Target, the prophage CP4-57 regulatory protein AlpA from Alphaproteobacteria: MKIEDGRKTLATREDLKRMGINVSRTTLLRWELNGRFPRRIRMGGTSVAWFMSEIQDWLADRADERTRTHYAEY

Starting nanobody (VHH): EVQLLESGGGEVQPGGSLRLSCAASGFPVSDYQMSWYRQAPGKQREWVSVILTDGGTFYAESVKGRFTISRDNAKNTLYLQMSSLRAEDTAVYYCAKFDIYNYLDVTIYWGQGTLVTVKP

The site was largely helical, covering target M52 to R66 and D15 to M19, with an adjoining loop at G6 to A11. The binder's CDR2 lay against that loop and target R18, M19 and M52. Its framework met target Q56, while CDR3 covered target W58, L59, R62 and A63.

Residues are numbered sequentially along each chain, without an antibody numbering scheme. All structures and binding effects were computed and would need experimental confirmation.

## Trial 1: Y59S

Binder Y59 in CDR2 rested on target G6 and R7 and shared a backbone hydrogen bond with K8. Serine left predicted affinity about the same, so the starting design was retained. The binder shifted, and its S59 backbone bonded to target T9. A backbone bond needs no ring, which may explain the tolerance.

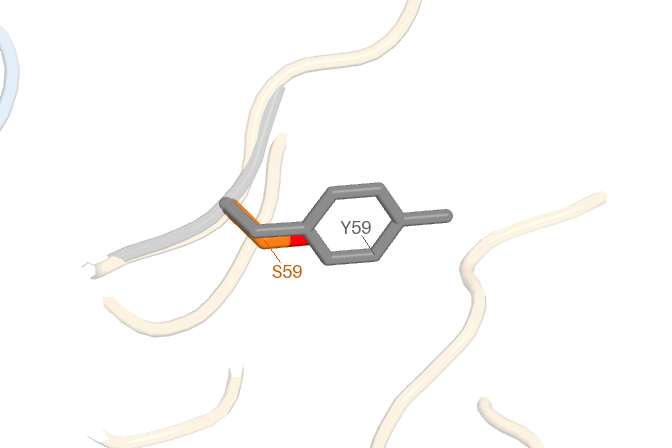
Y59S, with the old binder laid onto the new pose, the old side chain gray and the new orange; target residues, blue elsewhere, are too distant to appear. In every panel, a dashed line is a polar contact in that particular model; the text follows the consensus of the predictions, so the two can differ.

## Trial 2: F58W

Binder F58 in CDR2 lay against target K8, L10, D15 and M52. With tryptophan, predicted affinity rose, and this became the best design so far. The new residue added contact with target T9 and a hydrogen bond to the L10 backbone. The broader ring and its NH donor probably suited the loop's exposed edge in this design.

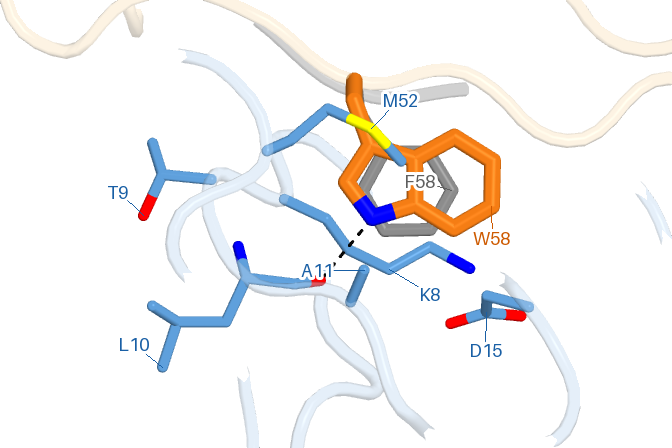
F58W beside target K8, T9, L10, D15 and M52.

## Trial 3: Y103I + V106D

In CDR3, binder Y103 touched target V23, W31 and W58, while binder V106 touched target L59, R62 and A63. The pair of changes caused a large predicted loss and was dropped. No reliable binding arrangement emerged. Burying a charge against target L59 was a plausible cause, though neither change was tested alone.

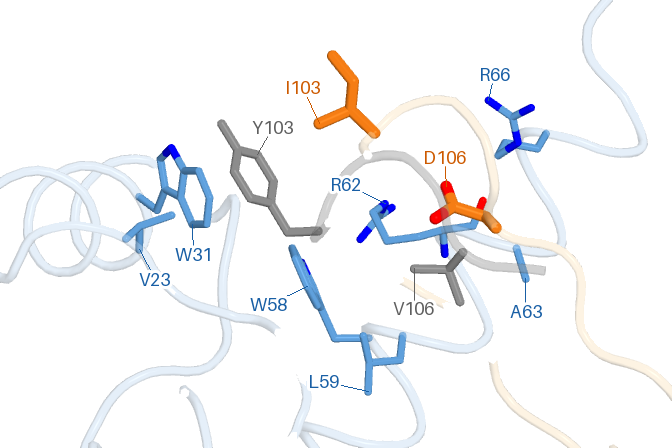
Y103I + V106D laid onto the earlier pose, near target V23, W31, W58, L59 and R62.

## Trial 4: W58M

Binder W58 spanned target K8, T9, D15 and M52 and bonded to the L10 backbone. Methionine was strongly disfavored by the calculation, so tryptophan stayed. The variant could not be placed with confidence. A flexible chain presumably made a poor substitute for a flat ring against this loop.

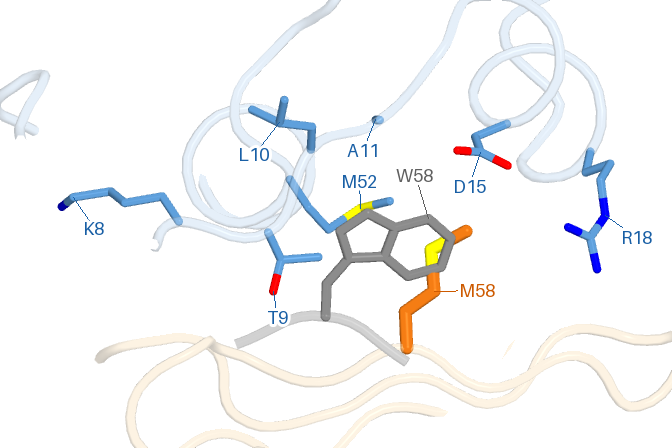
W58M with target K8, L10, D15 and M52.

## Trial 5: Y103W

Binder Y103 sat on the nonpolar patch of target V23, W31 and W58. Predicted affinity held steady with tryptophan, which was not kept. The larger ring retained those neighbors and reached target I21, suggesting that extra coverage here was worth little.

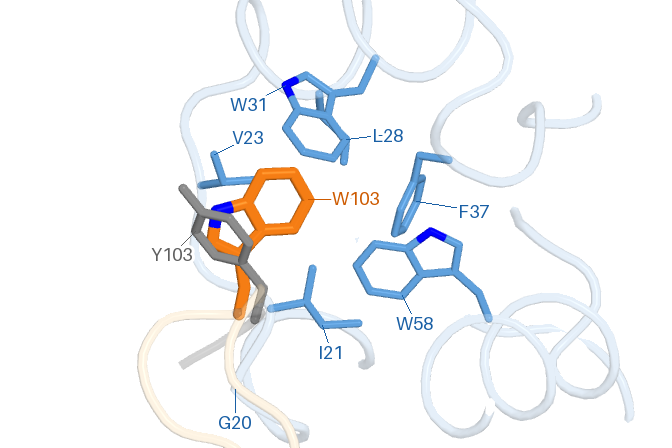
Y103W among target I21, V23, W31 and W58.

## Trial 6: P28T + W58F + Y101E + L104G

Binder P28 in CDR1 and Y101 in CDR3 had no lasting target contacts. Binder W58 held the target loop around L10, and binder L104 grazed target R66. Together the changes were predicted to destabilize the complex and were discarded.

Binder F58 kept target D15 and M52 but lost the loop. The binder's G104 backbone bonded to target R62, and its S35 lost a hydrogen bond to target Q56. Poorer loop packing or a more flexible CDR3 could have contributed, but the effects could not be separated.

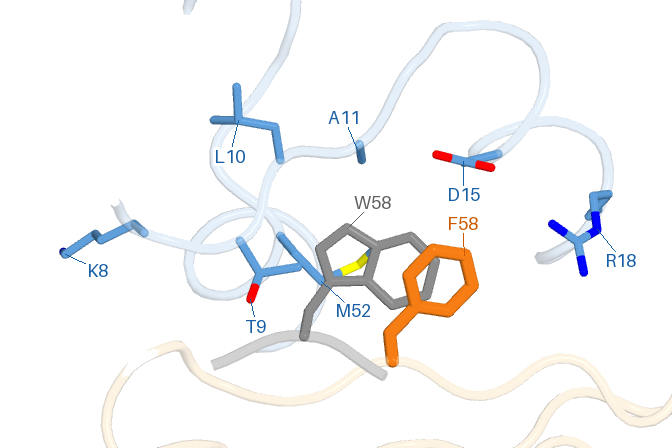
W58F near target K8, L10, D15 and M52.

## Trial 7: Y103N + V106W

Binder Y103 covered target V23, W31 and W58, and binder V106 met target L59, R62 and A63. The calculation had no clear preference, and the pair was not adopted. N103 only brushed target G20 to N22, whereas W106 lay on target W58, L59 and R62, with hydrogen bonds to the L59 backbone and R66. The changes may have offset each other, or both may have been tolerated.

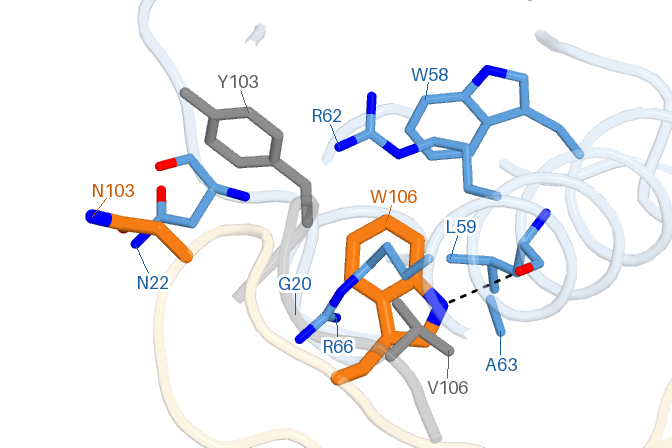
Y103N + V106W with target G20, N22, W58, L59, R62 and R66.

## Trial 8: W58Y + L104V

Binder W58 bridged the target loop, D15 and M52, while binder L104 made only glancing contact with target R66. Predicted affinity fell sharply, and both changes were dropped. There was no dependable pose to explain why. Tyrosine's hydroxyl might have fitted poorly at position 58, but an effect of valine on CDR3 remained possible.

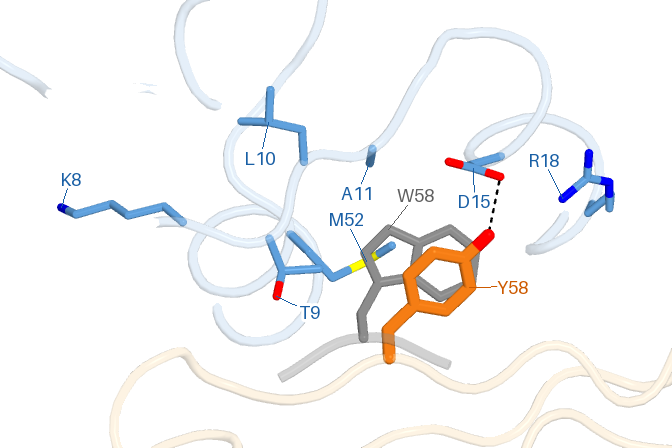
W58Y beside target K8, L10, D15 and M52.

## Trial 9: Y59E

In the best design so far, binder Y59 held target K8 through a backbone-to-backbone hydrogen bond. Glutamate brought neither a predicted gain nor a loss, and tyrosine stayed. E59 preserved the bond and touched target R7 without forming a salt bridge. As with serine, the backbone seemed to matter more than the side chain.

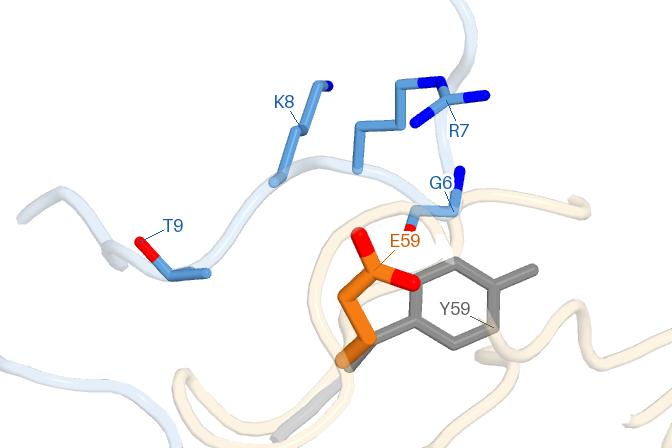
Y59E along target G6, R7, K8 and T9.

## Trial 10: V50D + F98S

Binder V50 in CDR2 leaned on target Q56, and binder F98 in CDR3 on target L59. The substitutions were predicted to destabilize the complex severely and were rejected. No convincing pose remained. A buried carboxylate, a gap left by the missing ring, or both could have disrupted the center of the interface.

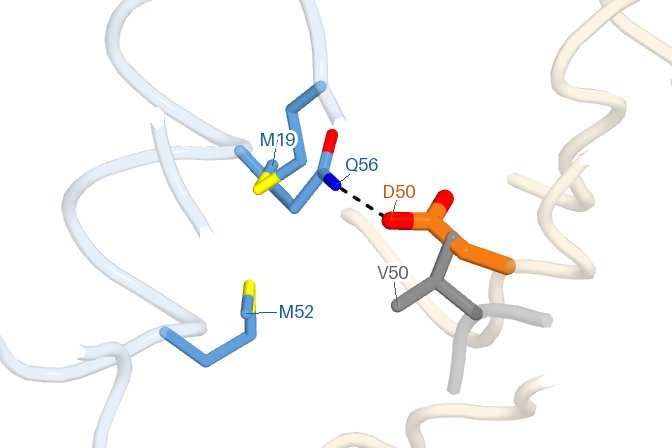
V50D near target M19, M52 and Q56.

## Trial 11: Q33L + T107V

Binder Q33 in CDR1 hydrogen-bonded to target Q56, and binder T107 in CDR3 skimmed target A63. Predicted affinity was essentially unchanged, so neither change was carried forward. L33 now met target M19, and V107 met target R66. Binder Y37 gained a hydrogen bond to target Q56, perhaps compensating for the one glutamine had supplied.

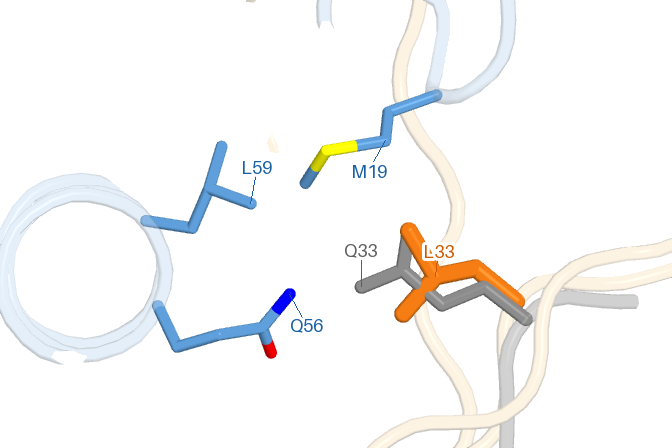
Q33L with target M19, Q56 and L59.

## Trial 12: Y103V

The ring of binder Y103 contacted target V23, W31 and W58. Valine was neither favored nor disfavored by the calculation and was not retained. It reached the same residues plus target I21, so this patch apparently did not require an aromatic partner.

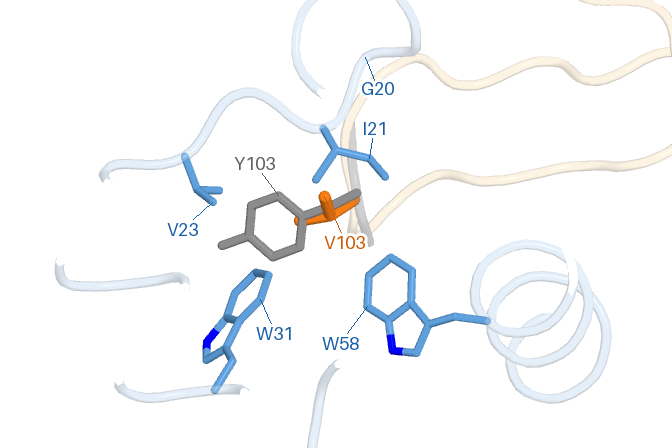
Y103V among target I21, V23, W31 and W58.

## Trial 13: D54L

Binder D54 in CDR2 formed a salt bridge with target R18. Predicted affinity decreased with leucine, and aspartate was kept. Leucine still lay against the arginine, but nonpolar contact probably could not replace the attraction between opposite charges.

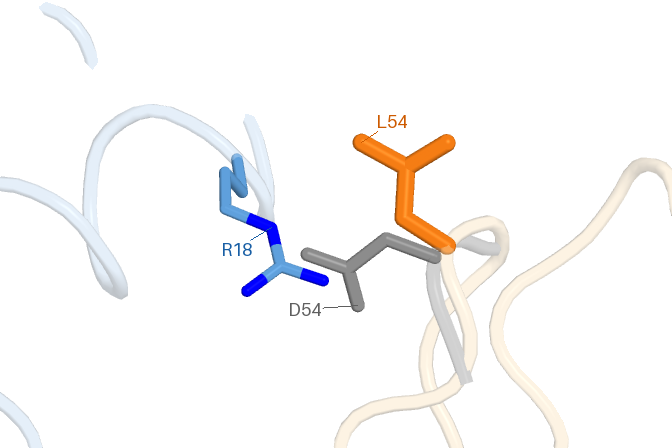
D54L beside target R18.

## Trial 14: Q33M + I100V

Binder Q33 bonded to target Q56, while binder I100 in CDR3 touched target G20 and L59. The pair produced a predicted gain and became the best design so far.

M33 settled on target M19, and V100 kept target G20. Binder W47 gained a hydrogen bond to target Q56, and binder V50 reached target M52. Flexible methionine and smaller valine may have let the interface fit more closely. Neither could be credited alone, and leucine had reached target M19 in trial 11 without a predicted gain.

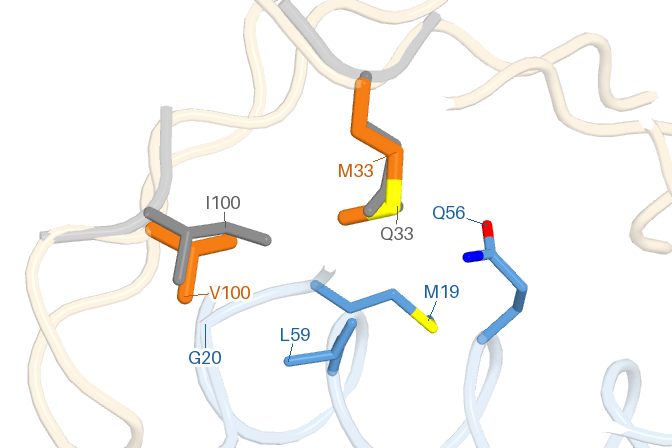
Q33M + I100V with target M19, G20, Q56 and L59.

## Trial 15: M33W

Binder M33 rested against target M19. Tryptophan gave a large predicted loss, so methionine stayed. The ring touched target M19 and L59, but binder S35 and W47 lost their hydrogen bonds to target Q56, and binder V50 lost target M52. Its bulk probably pushed the neighboring surfaces apart.

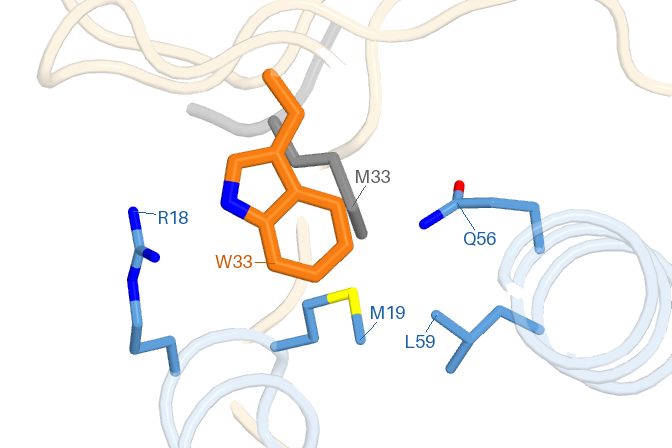
M33W near target R18, M19, Q56 and L59.

## Trial 16: V106Q

Binder V106 nestled among target L59, R62 and A63. With glutamine, predicted affinity fell steeply, and the change was discarded. Q106 retained only target L59, and binder V100 lost target G20, although binder Y37 gained contacts with target Q56 and A60. A polar amide seemed ill suited to this largely nonpolar stretch of helix.

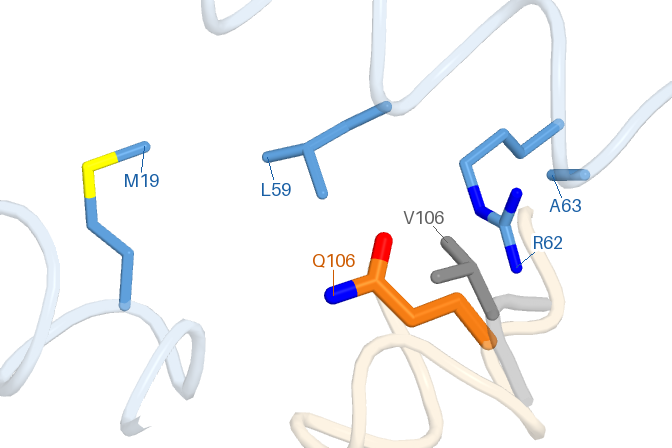
V106Q with target M19, L59, R62 and A63.

## Trial 17: Y101P + V106I + T107S + I108V

In the binder's CDR3, Y101 had no persistent partner, and V106 touched target L59, R62 and A63. T107 grazed target A63 and R66, and I108 lay on target A60 and A63. The combination was predicted to stabilize the complex and became the best design so far.

I106 added target W58, which binder Y103 gave up. P101 still lacked a steady contact, S107 brushed target A63, and V108 rested on it. Binder F98 reached target A60, and binder V100 reached target M19. Fuller packing by isoleucine or loop stiffening by proline might have helped, but no change was isolated.

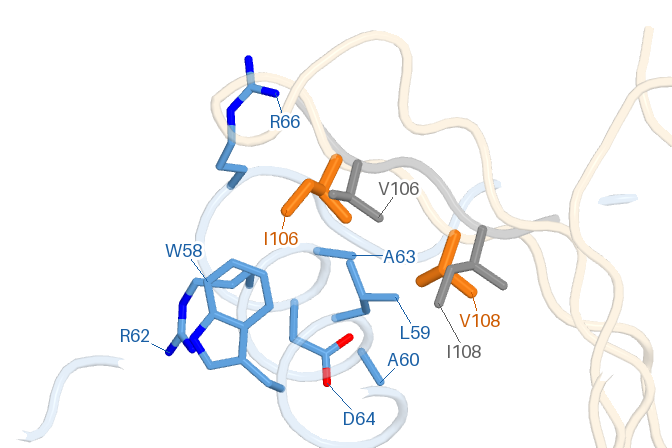
V106I + I108V along target W58, L59, A60, R62 and A63.

## Trial 18: W58F

Binder W58 contacted target K8, T9, L10, D15 and M52 and bonded to the L10 backbone. Predicted affinity stayed about level with phenylalanine, and tryptophan was retained. F58 lost that bond and target T9 but kept the other contacts. The advantage of tryptophan in trial 2 therefore appeared to depend on the surrounding sequence.

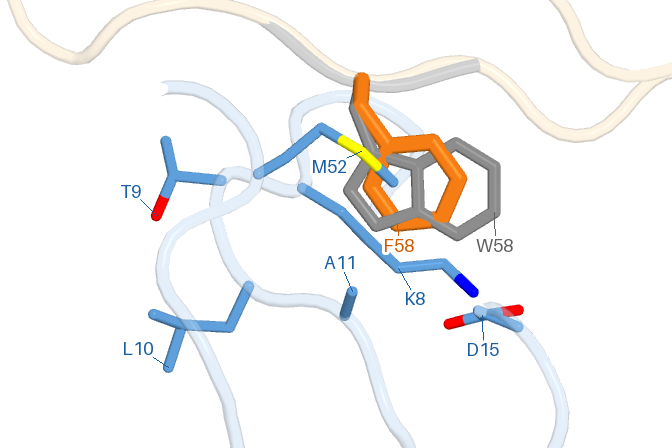
W58F beside target K8, T9, L10, D15 and M52.

## The final design

The best design overall came from trial 17. It carried Q33M + F58W + I100V + Y101P + V106I + T107S + I108V, with a confidently modelled interface and predicted affinity far above the start.

Final sequence: EVQLLESGGGEVQPGGSLRLSCAASGFPVSDYMMSWYRQAPGKQREWVSVILTDGGTWYAESVKGRFTISRDNAKNTLYLQMSSLRAEDTAVYYCAKFDVPNYLDISVYWGQGTLVTVKP

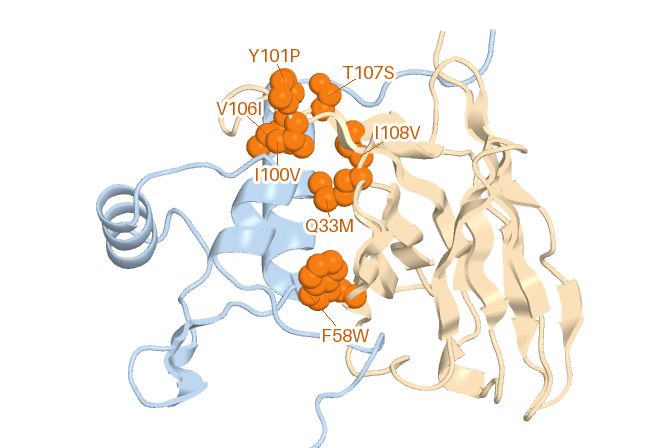
The final complex, with the target pale blue, the binder pale orange and side chains that differ from the start as orange spheres.

## What the target wants from a binder

In CDR2, the predictions favored a flat ring at binder position 58, against the target's K8 to L10 loop, D15 and M52. Tryptophan was the most dependable, though phenylalanine matched it in the final setting. They also favored aspartate at binder 54, opposite target R18.

At binder 106, the predictions favored a hydrophobic side chain against target L59, R62 and A63. The preferred design had moderately sized nonpolar residues, M33 and V100, over target M19. It retained V50 and F98 against the long target helix, with S35, Y37 and W47 hydrogen-bonding to target Q56. Binder positions 59 and 103 accepted varied side chains with little predicted effect.

The calculations argued against methionine at binder 58, leucine at 54, tryptophan at 33 and a polar residue at 106, as well as the pairs V50D + F98S and W58Y + L104V. Overall, they favored close nonpolar packing that preserved the salt bridge to target R18 and the hydrogen bonds around target Q56.